Client: Which surface of the Caulobacterales toxin RelE2 does this nanobody cover?

The target sequence is: MAQVVWTWRALADLTAIRDYIGQFSPLAAQRMALRLKTAADSLAEYPERGRLATATLRELVVVPPYVIRYYVADGLVHIVRIRHAARL

The starting nanobody is: EVQVVESGGGLVQPGGSLRLSCAASGFTFSSDSGSMAWYRQAPGNQHERVAIIYFNGRTNYPDSVKGRFTISRDNAKNTGYLQMNSLKSEDTAVYYCARSVLDDDRDELEYYWGQGTQVTVSS

Consultant: It covers a face of strands and loops, plus the edge of a helix. The binder's CDR1 lies against target residues T7 to R9, CDR2 against the patch around V5, D74 and H78, and CDR3 against the T54 to L57 loop and arginines R69, R81 and R83. Numbering is sequential along each chain, with no antibody scheme. All structures and binding effects here are computed, not measured in a laboratory.

Client: Do I52L and R58G together reduce affinity for the target?

Consultant: Yes, predicted affinity falls sharply. In CDR2, I52 only grazes the target's D74, while R58 hydrogen-bonds to target Q3 and rests against L76. Glycine has no side chain to do either, which may explain the loss, but the variant has no reliable placement and the swaps cannot be separated.

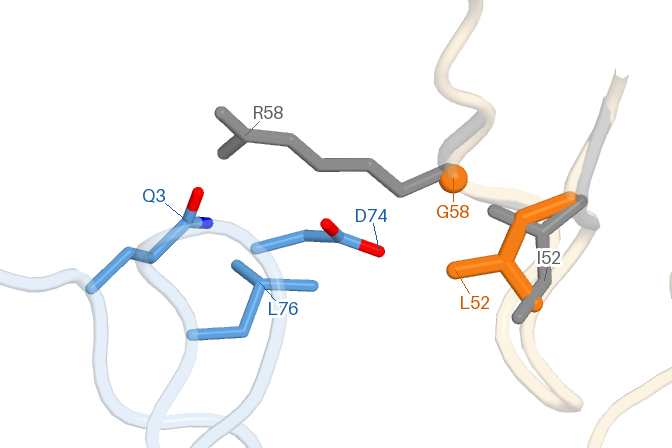
R58G and I52L are overlaid on the earlier pose near target Q3, D74 and L76, with old side chains gray, new ones orange and target residues blue. These views use one predicted model apiece and draw its polar contacts as dashes; the description keeps to bonds found in a majority of the models.

Client: Suppose someone swaps in I52H alone. Is that an upgrade?

Consultant: No, a predicted downgrade, and the binding geometry becomes uncertain. Isoleucine's faint contact with target D74 does little to explain this. Perhaps it supports the shape of CDR2 in a way the more polar histidine cannot.

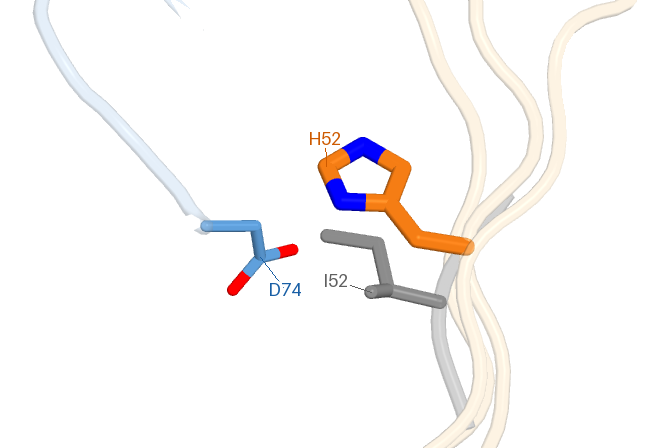
I52H is shown beside target D74.

Client: Before I put D32F on the order sheet, does it hurt binding?

Consultant: Yes, binding is expected to suffer. D32 in CDR1 nestles against target T7, W8 and R9, hydrogen-bonding to the backbone of the last two. The variant cannot be placed with confidence, but a bulky ring unable to accept those bonds is a plausible cause.

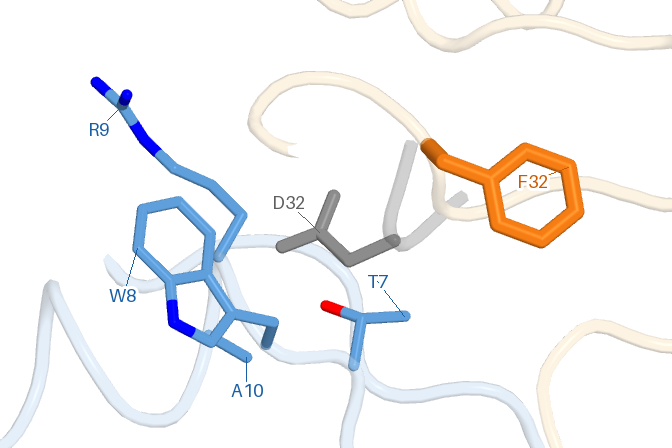
D32F is shown with target T7, W8, R9 and A10.

Client: Following Y54L, how does the binder compare with the best design so far?

Consultant: It is predicted to bind worse, with no clear docking position. Y54 in CDR2 lies against target A73, D74, L76 and H78 and hydrogen-bonds to D74. Leucine lacks both the flat ring and the hydroxyl that seem to suit this partly polar patch.

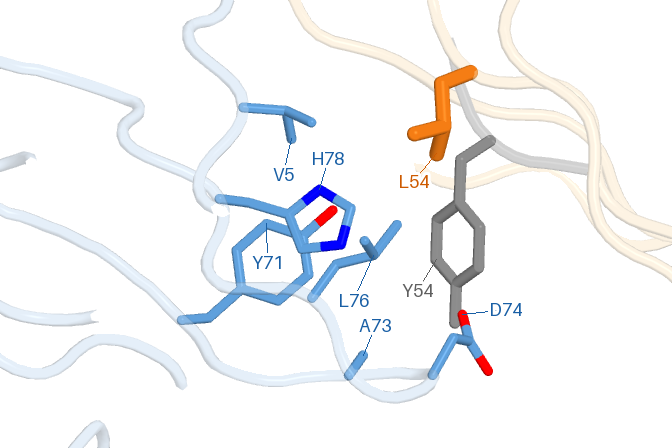
Y54L appears among target A73, D74, L76 and H78.

Client: Do I52V and F55L reduce affinity?

Consultant: Yes, computed affinity decreases. I52 hardly reaches target D74, whereas F55, also in CDR2, covers target V5, W6 and T7. Losing that ring may matter, but the new contacts are uncertain and either swap could be responsible.

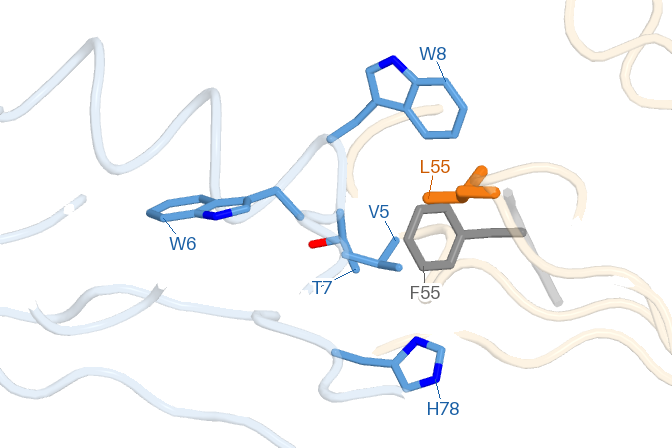
F55L is shown near target V5, W6, T7 and H78.

Client: Would swapping in L109T be an upgrade?

Consultant: No, a large predicted downgrade. L109 in CDR3 leans on target T56 and Y71, and its backbone hydrogen-bonds to T56. No dependable complex emerges with threonine, which is probably too short and polar to replace leucine against the tyrosine ring.

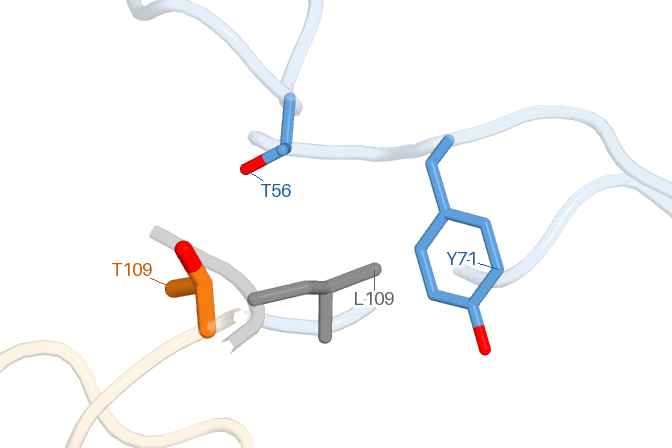
L109T is overlaid on the earlier pose beside target T56 and Y71.

Client: Before I order F55V, does it hurt binding?

Consultant: Yes, modelled binding suffers badly, and the binder's position is unresolved. A small, branched valine presumably cannot span target V5, W6 and T7 as phenylalanine does.

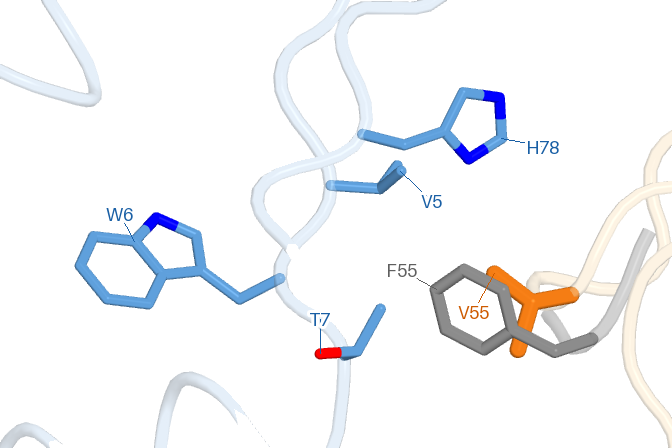
F55V is overlaid on the earlier pose near target V5, W6, T7 and H78.

Client: How does the binder compare after E108D?

Consultant: It is predicted to bind worse than the start. E108 in CDR3 fits against the target loop, hydrogen-bonding to T54 and T56 and to the backbone of A55 and T56. Aspartate keeps the charge with less reach, but without a trustworthy structure I cannot say that reach is the problem.

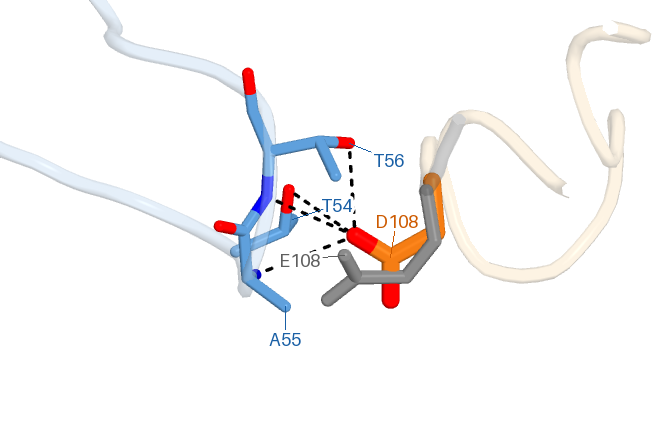
E108D is shown against target T54, A55 and T56.

Client: Does D32L reduce affinity?

Consultant: Yes, predicted affinity drops, with no settled binding arrangement. Like phenylalanine, leucine cannot make aspartate's hydrogen bonds to the target backbone at W8 and R9. Together, these steps suggest that the position needs polarity.

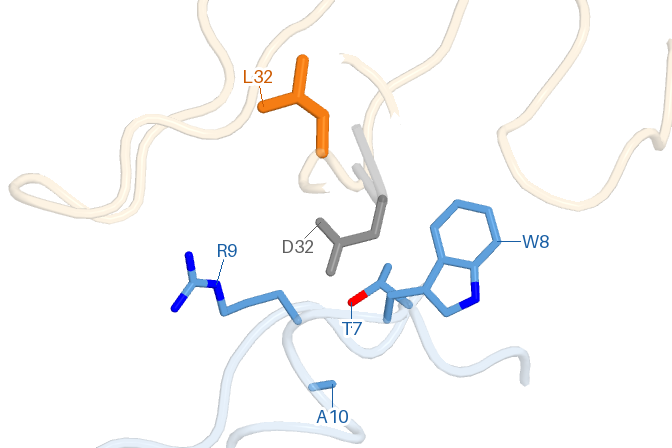
D32L appears beside target T7, W8, R9 and A10.

Client: Suppose someone swaps in F55Y. Is that an upgrade?

Consultant: Yes, a predicted upgrade, and it becomes the best design so far. The ring keeps target T7 but trades V5 and W6 for H78, where it also forms a hydrogen bond. Tyrosine seems to preserve aromatic packing while offering the histidine a polar partner.

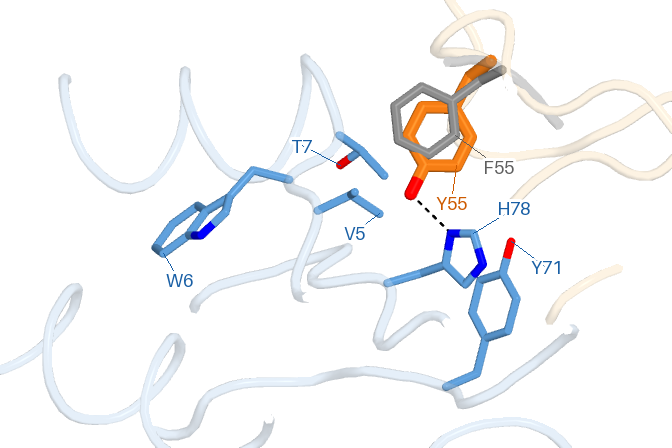
F55Y is shown with target V5, W6, T7 and H78.

Client: Before I add Y55Q and D107L to the order, do they hurt binding?

Consultant: Yes, predicted binding suffers greatly, and no reliable complex remains. Glutamine removes the ring beside target T7 and H78. In CDR3, D107 forms salt bridges with target R69 and R83, touches L57 and bonds through its backbone to T54. Leucine cannot form salt bridges. Either loss could matter, and Y55 and D107 stay.

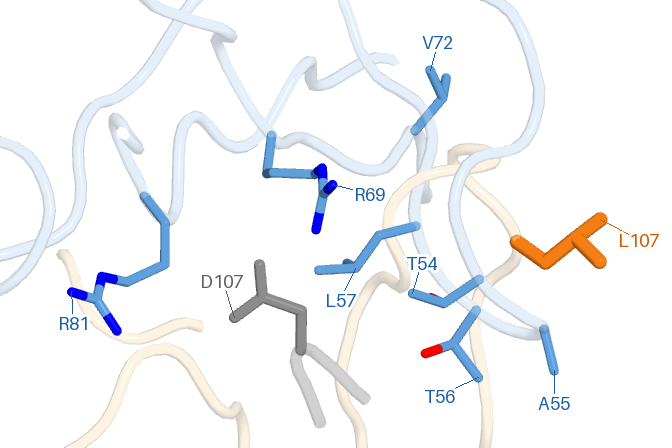
D107L is overlaid on the earlier pose near target T54, L57, R69 and R81.

Client: Following R58Y, how does the binder compare with the best design so far?

Consultant: It is predicted to bind better, so Y58 is carried forward with Y55. The hydrogen bond to target Q3 goes, while contact with L76 remains. An aromatic ring may suit that nonpolar neighbour better than flexible arginine, though no new contact accounts for the gain.

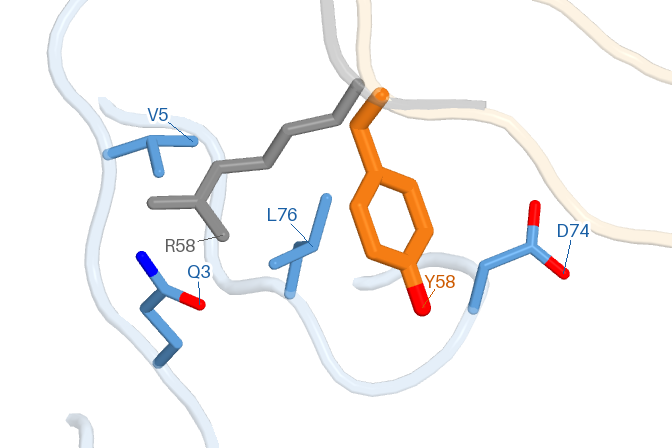
R58Y is shown near target Q3, V5, D74 and L76.

Client: Do D104Q and D107E reduce affinity?

Consultant: Yes, computed affinity decreases greatly. D104 in CDR3 has a salt bridge to target R9 and a backbone hydrogen bond to R83, whereas glutamine merely brushes R9 and R81. E107 retains the contacts of D107, and binder S33 gains a backbone bond to target Y71. That points toward the lost charge at 104, but this step does not isolate it.

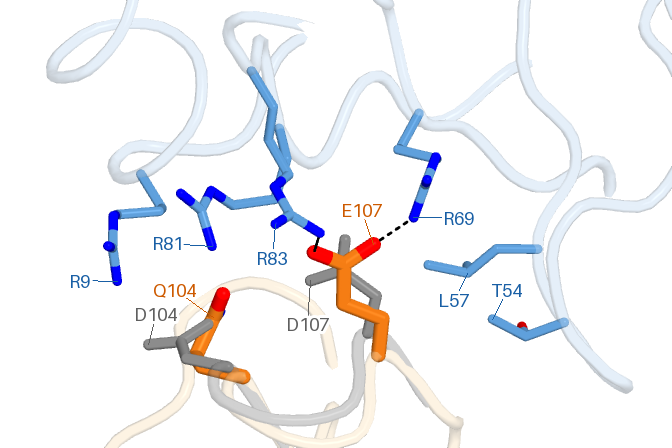
D107E and D104Q appear with target R9, T54, R69, R81 and R83.

Client: Would Y54D be an upgrade?

Consultant: No, a steep predicted downgrade, with the binder's placement in doubt. Here Y54 hydrogen-bonds to target D74 and sits against D74 and H78. Aspartate, like leucine, gives up the ring, and its negative charge may also repel D74.

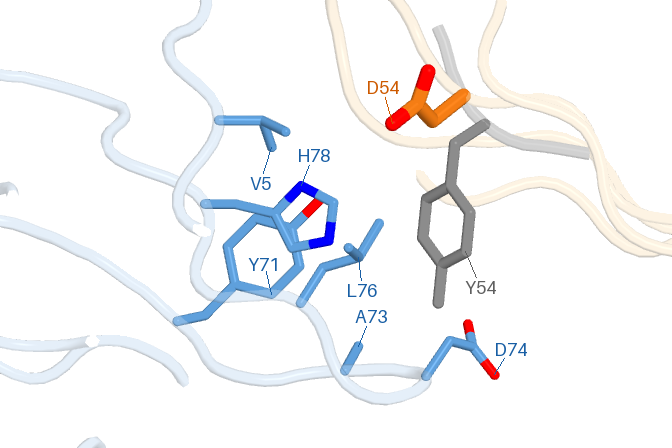
Y54D is shown among target A73, D74, L76 and H78.

Client: Before I order G34L with N60V, do they hurt binding?

Consultant: No, they are predicted to help, and both are kept. G34 in CDR1 has no lasting target contact, but leucine reaches target Y71. In CDR2, valine touches target D74 as N60 does, and binder L109 gains contact with target L57. Extra nonpolar packing is a reasonable explanation, though neither swap can take sole credit.

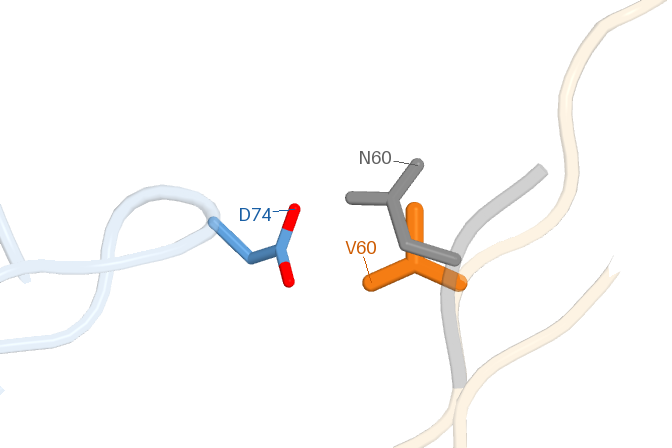
N60V is shown beside target D74.

Client: With E108D in this newer design, how does binding compare?

Consultant: It is predicted to be comparable, so E108 stays. Aspartate retains the hydrogen bonds to the target loop but loses packing against T54 and A55, and binder L109 loses target L57. Since the same swap is unfavorable in the starting design, its cost appears to depend on the rest of the binder.

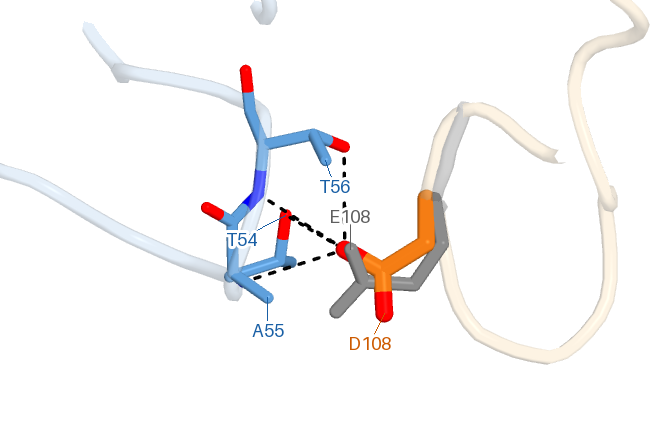
E108D appears next to target T54, A55 and T56.

Client: Does F29S reduce affinity?

Consultant: No, predicted affinity increases, and S29 joins the best design so far. F29 in CDR1 makes no consistent target contact. With serine, the backbone hydrogen-bonds to target R9, and binder D32 gains packing against that arginine. The smaller side chain may let the loop settle differently.

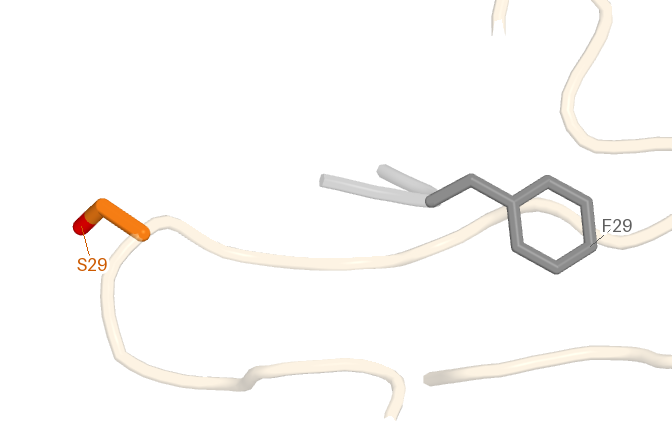
F29S is shown with the old binder overlaid on the new pose and no target residue near enough to draw.

Client: Suppose someone swaps in D107Y. Is that an upgrade?

Consultant: No, a predicted downgrade. Tyrosine lies against target R83 and hydrogen-bonds to it, but forfeits the salt bridges to R69 and R83 and the contacts with T54 and L57. Binder D104 gains a salt bridge to R83 while losing its backbone bond there and its hold on target R9. A neutral ring seems a poor substitute for an acid among these arginines.

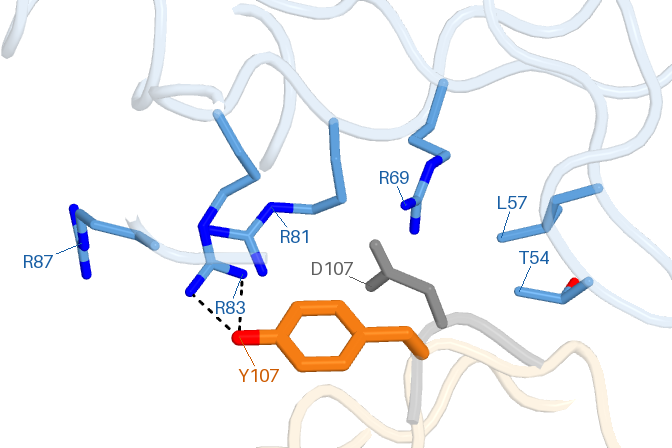
D107Y is shown with target T54, L57, R69 and R83.

Client: Before I order I52K with E108H, do they hurt binding?

Consultant: Yes, binding is expected to suffer. K52 only skims target D74, as isoleucine does. H108 replaces glutamate's hydrogen bonds with faint contacts along target T54 to L57, and binder S29 loses its bond to target R9. The lost loop bonds are a likely cause, though lysine may contribute.

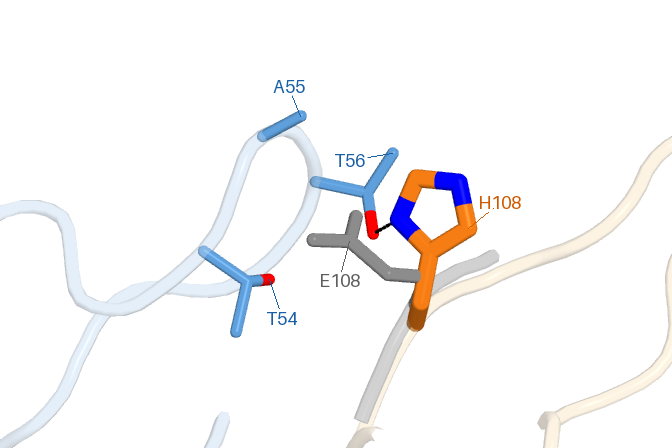
E108H is shown beside target T54, A55 and T56.

Client: Which design comes out best overall?

Consultant: The one carrying F29S, G34L, F55Y, R58Y and N60V. It is predicted to bind far better than the start, with a confidently modelled interface.

Its sequence is: EVQVVESGGGLVQPGGSLRLSCAASGFTSSSDSLSMAWYRQAPGNQHERVAIIYYNGYTVYPDSVKGRFTISRDNAKNTGYLQMNSLKSEDTAVYYCARSVLDDDRDELEYYWGQGTQVTVSS

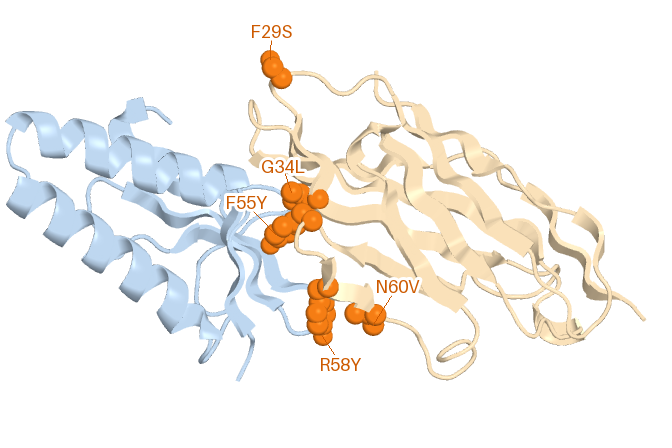
The final complex shows the target in pale blue and the binder in pale orange, with side chains that differ from the start as orange spheres.

Client: What does this target want from a binder?

Consultant: The predictions favor acids facing its arginines: binder D32 at target R9, D104 at R9 and R81, and D107 at R69 and R83. They also favor an acid at 108 to hydrogen-bond with the target's T54 to T56 loop, glutamate being safer than aspartate.

In CDR2 they favor tyrosines, with Y54 bonding to target D74, Y55 bonding to H78 and Y58 covering L76, while framework R49 pairs with D74. Leucines supply nonpolar packing, L109 against target Y71 and the untested L102 against V80 and R81. Binder L34 and V60 are favored as a pair, and serine at 29 appears to help the CDR1 backbone meet target R9.

The predictions argue against hydrophobic replacements at 32, losing the rings at 54 or 55, threonine at 109 and removing the acids at 104, 107 or 108, though the evidence for removal at 104 and 108 comes from paired swaps. They also favor leaving I52 alone: it scarcely meets the target, yet every variant that changes it is predicted to bind worse.